Q: What is the target?

A: SecB, a protein-export chaperone from Pseudomonadota. The site spans exposed strands and neighbouring helices, and the binder is a nanobody. All structures and binding outcomes here are computed, not measured.

Q: Here is the target: MTDTTADAANEAPNYGITINAQYVKDLSFENPNFLAAMQPKSQAPEVQINLGVRANSVGQDSYEVILDVRAQAGREDKVDFLIELAYAGVFTLTGIPPEHLEPVLFIEGPRLLFPFARAIVADVTRDGGFPPLMLNPIDFVDLFRRRQAEVAQNADSATSTVN

And the starting nanobody: QVQLQESGGGLVQAGGSLRLSCTVSGRTFNVNVMGWFRQAAGKGREFVAAMTVLGGRTYHTDSVKGRFTISKDSAKNTMYLQMNSLKPEDTAVYYCAHSDYLDFASLFSGDVNWGQGTQVTVSS

The two are predicted to dock like this:
């Protein structure tokens, strides 16, 4: 038994990112048509994947970062499976200038969480009787930038339609 | 638990000014996204202005740009909406909005904390 990890964090000032906890915040898996999904098919199932990132403050320069993953596989109008995962980590940011907090929380944080979310998705789909779904690498810089652009546009459009 | 207290609404003549205040109690004022929405009688709630405290960015809907200014006083945990050159179509209940999440998009999600609202009435 050792408790040295906490001691190492306190011996010198650490400027950067500390991960205090990681956890599944929410997970659902739907497997409604397994017997039909196992029948021989001429085409591979289509997989649709949606990703999102949320963050909230939990005090003292600590933040909960949440990586949302939704993956749906199916053919025609039948769902083979649906998985929805919210995978979270609590990060403490030491010495990070305010102008860098957003990139750290919405790019670096999710990047650090992604391998774990990827493993959970693969494990759950495998235990569901399917070939494991292996998520491809994600460009979180692009995801963050697209999200910000979409939201700025939507804010302008929502008010233009009121008059 | 976040609590929002609006003040500053009232009756004003067209062309006049009002300043709305939203005082926040609870955690994390300095990093959360906050904003103002309004709801005219018989209509849905619409976005007016927001600020992301984390990134220092402000957003205003087109119909209020140049007339309304959102700002904050972090020492008082208060967000303001300065409304100038008011028009009768600005008449609405104005709601302070706060998200537990930090990005601007979170104000359009289901996880928004709302104040009780303050009536602004602009007479012609």
């Amino acid at each position: 038994m050792t408790d040295t990890t906490a001691d190492a964090a306190n011996e010198a000032p650490n400027y950067g990112i500390t991960i205090n906890a990681q956890y599944v915040k929410d997970l659902s898996f739907e497997n409604p048509n397994f017997l039909a999904a196992m029948q021989p098919k001429s085409q591979a199932p289509e997989v649709q994947i949606n990703l999102g990132v949320r963050a909230n403050s939990v005090g003292q320069d600590s933040y909960e970062v949440i990586l949302d993953v939704r993956a749906q596989a199916g053919r025609e109008d039948k769902v083979d499976f649906l998985i929805e995962l919210a995978y979270a980590g609590v990060f403490t940011l030491t010495g990070i200038p305010p102008e860098h907090l957003e990139p750290v929380l919405f790019i670096e944080g999710p990047r650090l969480l992604f391998p774990f979310a990827r493993a959970i998705v693969a494990d759950v789909t495998r235990d569901g009787g399917f070939p494991p779904l292996m998520l491809n690498p994600i460009d979180f810089v692009d995801l963050f930038r697209r999200r910000q652009a979409e939201v700025a546009q939507n804010a302008d459009s929502a008010t233009s339609t009121v008059n | 638990q976040v609590q929002l207290q609006e003040s500053g609404g009232g009756l004003v003549q067209a062309g006049g000014s009002l300043r709305l205040s939203c005082t926040v109690s609870g955690r994390t004022f300095n990093v959360n996204v906050m904003g103002w929405f309004r709801q005219a009688a018989g209509k849905g709630r619409e976005f007016v202005a927001a600020m992301t405290v984390l990134g220092g960015r402000t957003y205003h809907t087109d119909s209020v740009k140049g007339r309304f200014t959102i700002s904050k006083d972090s020492a008082k945990n208060t967000m303001y909406l300065q409304m100038n050159s008011l028009k009768p179509e600005d008449t609405a209940v104005y709601y302070c909005a706060h998200s537990d999440y930090l990005d601007f998009a979170s104000l359009f999600s289901g996880d928004v904390n709302w104040g009780q609202g303050t009536q602004v009435t602009v007479s012609s």

How are residues numbered?

A: Sequentially along each chain, not by an antibody scheme. Replacements are always in the binder.

Q: In the binder's CDR3, Y101 hydrogen-bonds to target R54 and lies against R54, A55 and N56, while F104 touches target V151 and A152. Should I expect Y101L+F104Y to boost binding?

A: No, expect a steep decline. No reliable pose emerges. Losing the ring over the strand or adding a hydroxyl beside a hydrophobic patch could be responsible.

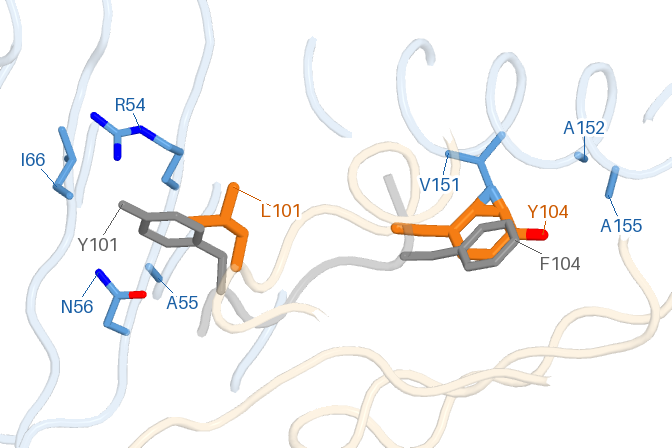
Y101L+F104Y near target R54, N56 and V151, with old side chains gray, new ones orange and target residues blue. Only one of the repeated predictions is pictured each time, with dashes for its possible hydrogen bonds; the text follows the consensus of the predictions, so the two can differ.

Q: Binder T28 has no steady contact, Y101 covers the strand, and A105 touches target V151. If built, would T28L+Y101Q+A105I beat the starting design?

A: Probably not; it should fall far short, with no dependable pose. Glutamine can hydrogen-bond but lacks tyrosine's flat face, which may matter, though the replacements are not separated.

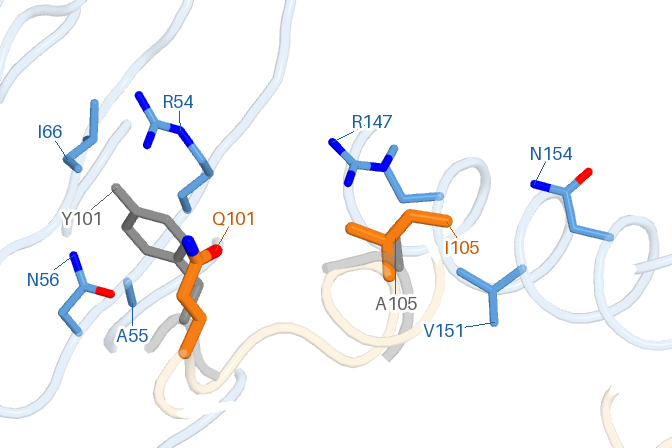
Y101Q and A105I near target R54, N56 and V151.

Q: Binder D103 rests against target F106. Characterise the outcome of Y101V+D103E, which also replaces the strand-covering tyrosine.

A: Severely impaired binding is predicted, and the placement is uncertain. Valine may cover too little of the strand, though the longer acid could also contribute.

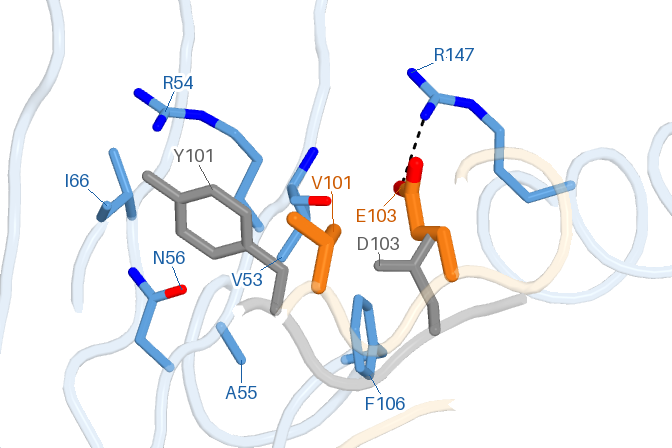
Y101V+D103E near target R54, F106 and R147.

Q: In CDR2, binder L54 touches target L101. How does L54I look for binding?

A: Promising: predicted binding improves, making this the best design so far. The pose shifts, and I54 meets target Y63, L101 and E102. Binder V31 reaches target A55 and Y63, and binder T52 hydrogen-bonds to target E102. Binder Y101 loses its hydrogen bond, but binder D62 escapes the like charge of target D156. The gain may come from this overall reseating.

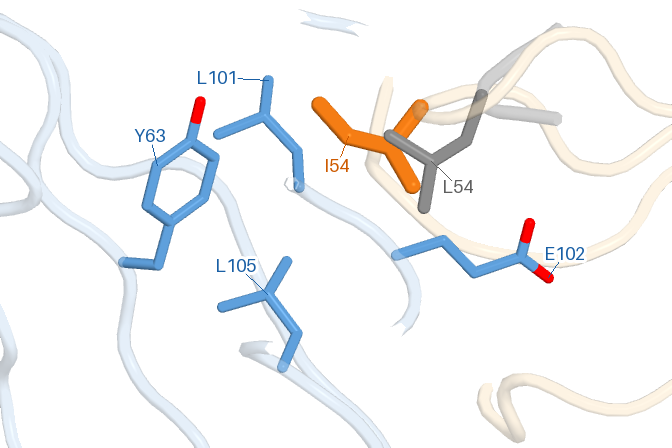
L54I near target Y63, L101 and E102.

Q: Now binder T52 hydrogen-bonds to target E102, D100 touches target R54, and F104 touches target V151. Should T52N+D100E+F104Y be avoided?

A: Yes, predicted binding drops sharply, leaving no convincing pose. F104Y appears in a second large loss, but again with other replacements, so its role is unclear.

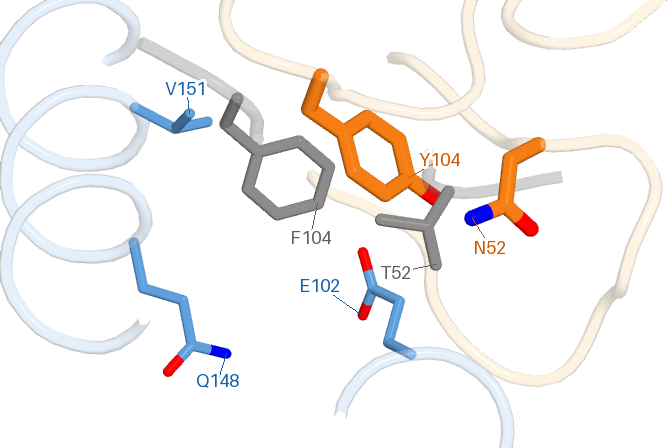
T52N and F104Y near target E102, Q148 and V151.

Q: Binder R57 forms a salt bridge with target E102 and a hydrogen bond to Q148; binder F108 lies against target N154 and A155. Going by predicted binding, is R57Y+F108Y worth synthesizing?

A: No, it is predicted to bind far worse. No pose is trustworthy. Tyrosine cannot supply arginine's positive charge, a plausible cause, though F108Y may share the blame.

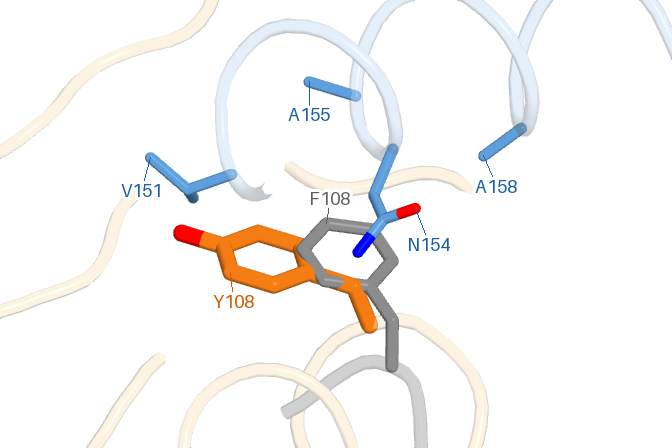
F108Y, laid onto the earlier design's pose, near target V151, N154 and A155.

Q: Binder L102 makes a backbone hydrogen bond with target V53 and nestles among V53, R54, A55, L105 and F106. Should I expect L102I to boost binding?

A: No, expect a large decline, with no settled pose. Isoleucine branches right beside the backbone, which may suit this niche between strand and helix poorly.

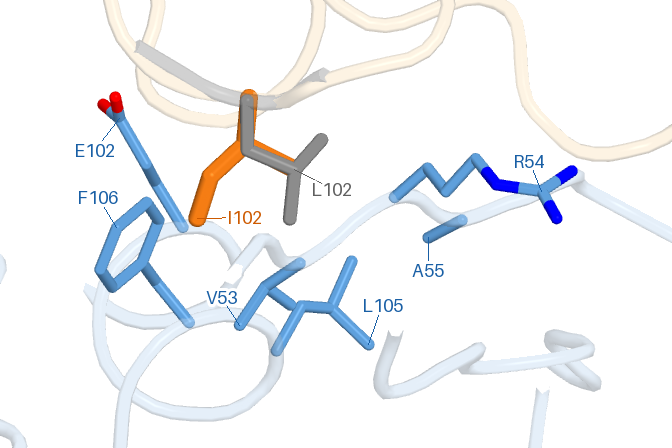
L102I, laid onto the earlier design's pose, near target V53, A55 and F106.

Q: Binder N32 has no steady contact, and L102 occupies that niche. Would N32D+L102I beat the best design so far?

A: Probably not; it should fall far short. It also lacks a credible pose, and L102I alone could account for that.

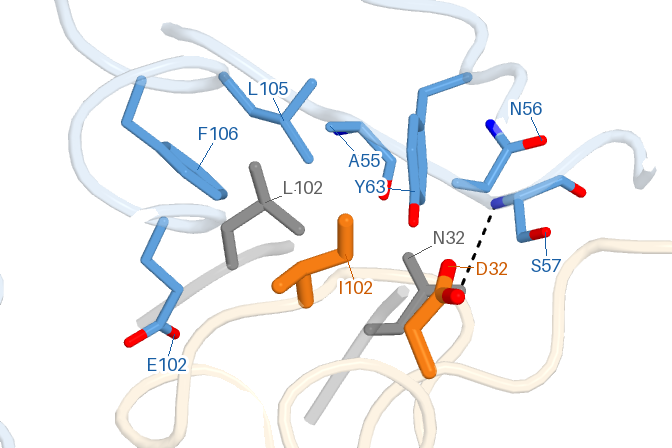
N32D+L102I near target N56, S57 and F106.

Q: Binder T52 hydrogen-bonds to target E102, Y59 touches target A152, and A105 touches target R147 and E150. Characterise the outcome of T52Y+Y59V+A105T.

A: Greatly impaired binding is predicted, without a reliable pose. Enlarging binder residues 52 and 105 might crowd the helices, while shrinking 59 might remove useful contact.

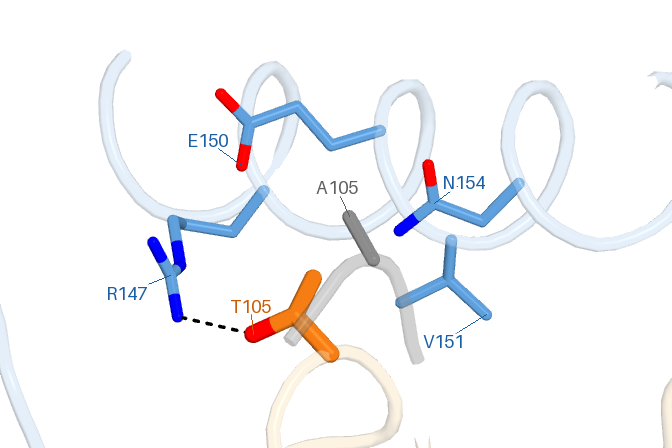
A105T near target R147, E150 and V151.

Q: Binder V53 has no steady contact, I54 meets target Y63, L101 and E102, and F104 touches target V151. How does V53W+I54L+F104L look?

A: Promising: modelled binding improves, and all three carry forward. The pose shifts again. W53 has no steady contact, L54 touches target L101, and L104 only grazes target V151. Binder Y101 regains its hydrogen bond to target R54, and binder L102 bonds to the backbone of target A55, while the contacts gained by binder V31 and T52's hydrogen bond disappear. Better seating on the strand may help, but no single replacement earns the credit.

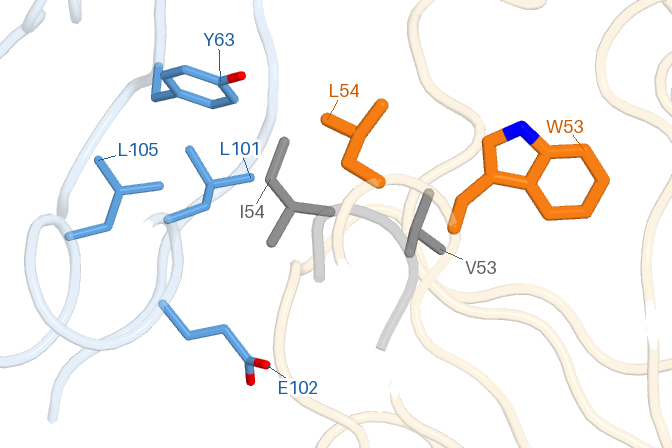
V53W and I54L near target Y63, L101 and E102.

Q: Binder L102 now pairs with target A55 through the backbone and touches A55, N56, Y63 and F106. Should L102I be avoided here?

A: Yes, predicted binding drops sharply. Yet I102 keeps those contacts and adds target E102, and further contacts form elsewhere. The contacts do not explain the loss.

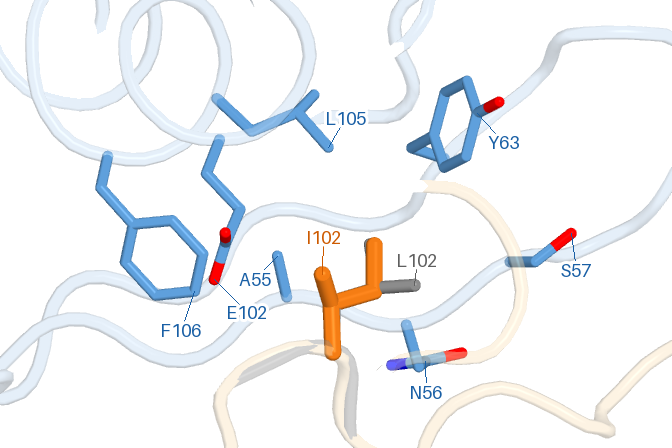
L102I near target A55, Y63, E102 and F106.

Q: Binder N32 brushes target N56 and S57, Y101 hydrogen-bonds to target R54 and covers the strand, and A105 touches target R147. Is N32R+Y101L+A105T worth synthesizing?

A: No, it is expected to bind much worse, and no firm pose appears. This fits a need for an aromatic ring at binder 101, though A105T has also accompanied a loss before.

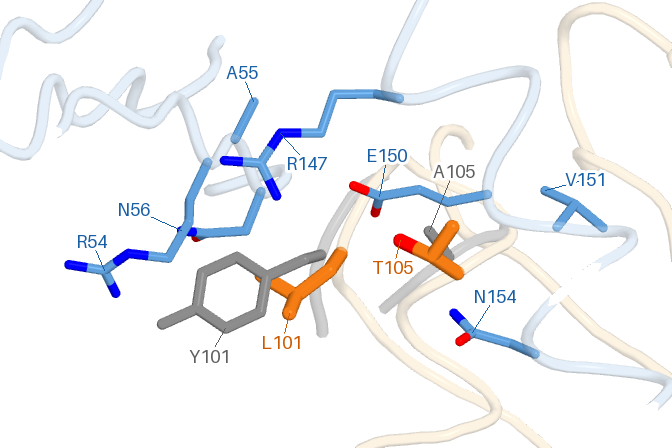
Y101L and A105T near target R54, N56 and R147.

Q: Binder N30 grazes target S57, V31 has no steady contact, and G55 grazes target P98. Should I expect N30S+V31P+G55S to boost binding?

A: Yes, a boost is likely, and this becomes the best design so far. S55 hydrogen-bonds to target E102, a hydroxyl being a natural partner for a carboxylate. S30 and P31 make no steady contact, though proline might stiffen CDR1, so the gain belongs to the set.

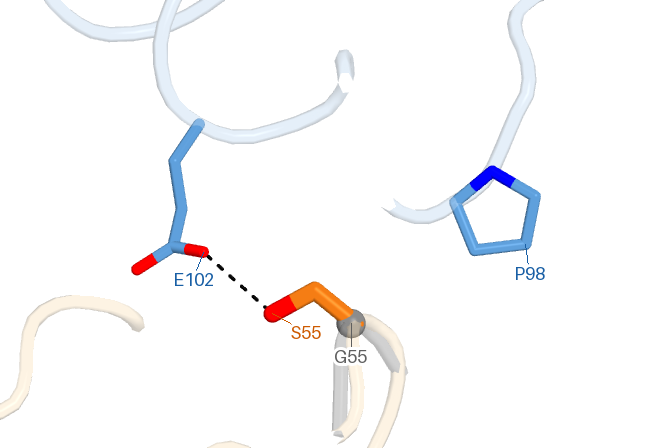
G55S near target P98 and E102.

Q: Binder L102 still bonds to target A55 and touches N56, Y63 and F106. Would L102I beat this design?

A: Probably not; it should fall far short. I102 keeps the same contacts, so they offer no explanation. A subtle preference for leucine's shape is the likely inference.

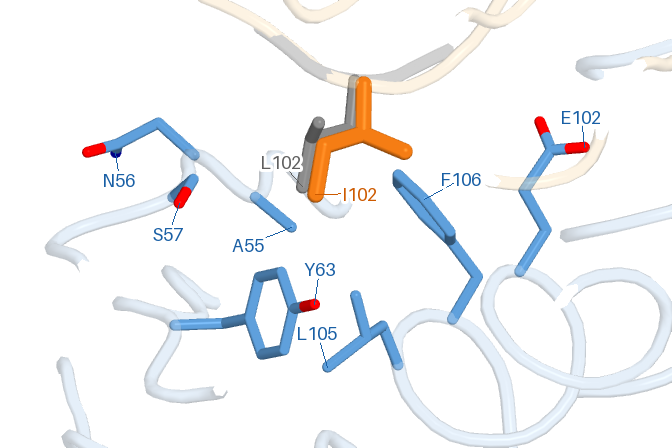
L102I near target A55, N56, Y63 and F106.

Q: Binder T52 only brushes target E102, while Y101 hydrogen-bonds to target R54 and lies over R54, A55 and N56. Characterise the outcome of T52N+Y101W.

A: Improved binding is predicted, and both carry forward. N52 still only brushes target E102. W101 gives up the hydrogen bond but covers the same residues plus target I66. Binder N32 gains a hydrogen bond to the backbone of target S57, and binder S55 packs against target E102, although binder D62 again nears target D156. The broader ring plausibly helps, but its effect is not isolated.

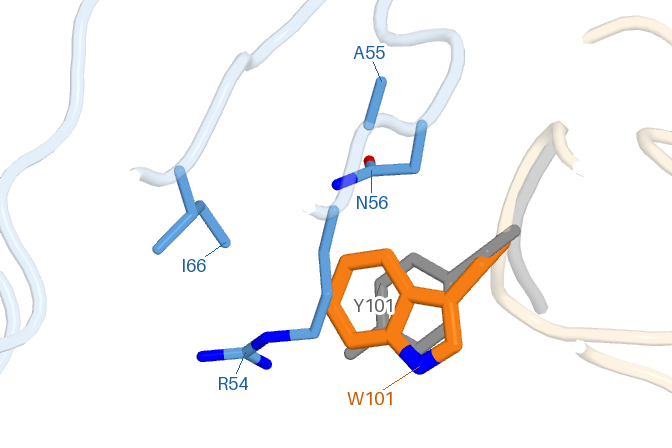
Y101W near target R54, A55, N56 and I66.

Q: Which design is best overall?

A: That one, with a confidently modelled interface and far better predicted binding than the start. It carries N30S+V31P+T52N+V53W+G55S+Y101W+F104L, with binder 54 back at leucine.

Its sequence is: QVQLQESGGGLVQAGGSLRLSCTVSGRTFSPNVMGWFRQAAGKGREFVAAMNWLSGRTYHTDSVKGRFTISKDSAKNTMYLQMNSLKPEDTAVYYCAHSDWLDLASLFSGDVNWGQGTQVTVSS

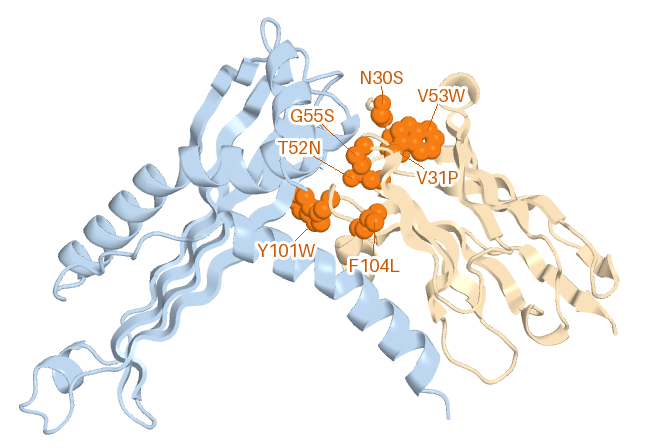
The final complex, with the target pale blue, the binder pale orange and side chains that differ from the start as orange spheres.

Q: What does this target want from a binder?

A: The predictions favor a large aromatic at binder 101, covering target R54 to N56, and leucine at 102, pairing with the strand backbone and touching target Y63 and F106. Around target E102 they favor a hydrogen-bond donor and a positive charge, supplied by binder S55 and R57, with a branched hydrophobic residue at binder 54 against target L101. In the final model, binder D103 forms a salt bridge with target R147, and the rings of binder F47, Y59 and F108 cover the target helix from V151 to A155.

The clearest thing to avoid is L102I, a large predicted loss even on its own. Non-aromatic residues at binder 101, larger ones at 105, tyrosine at 104 or 108, and removal of R57 also look unfavorable, though each appears only alongside other replacements.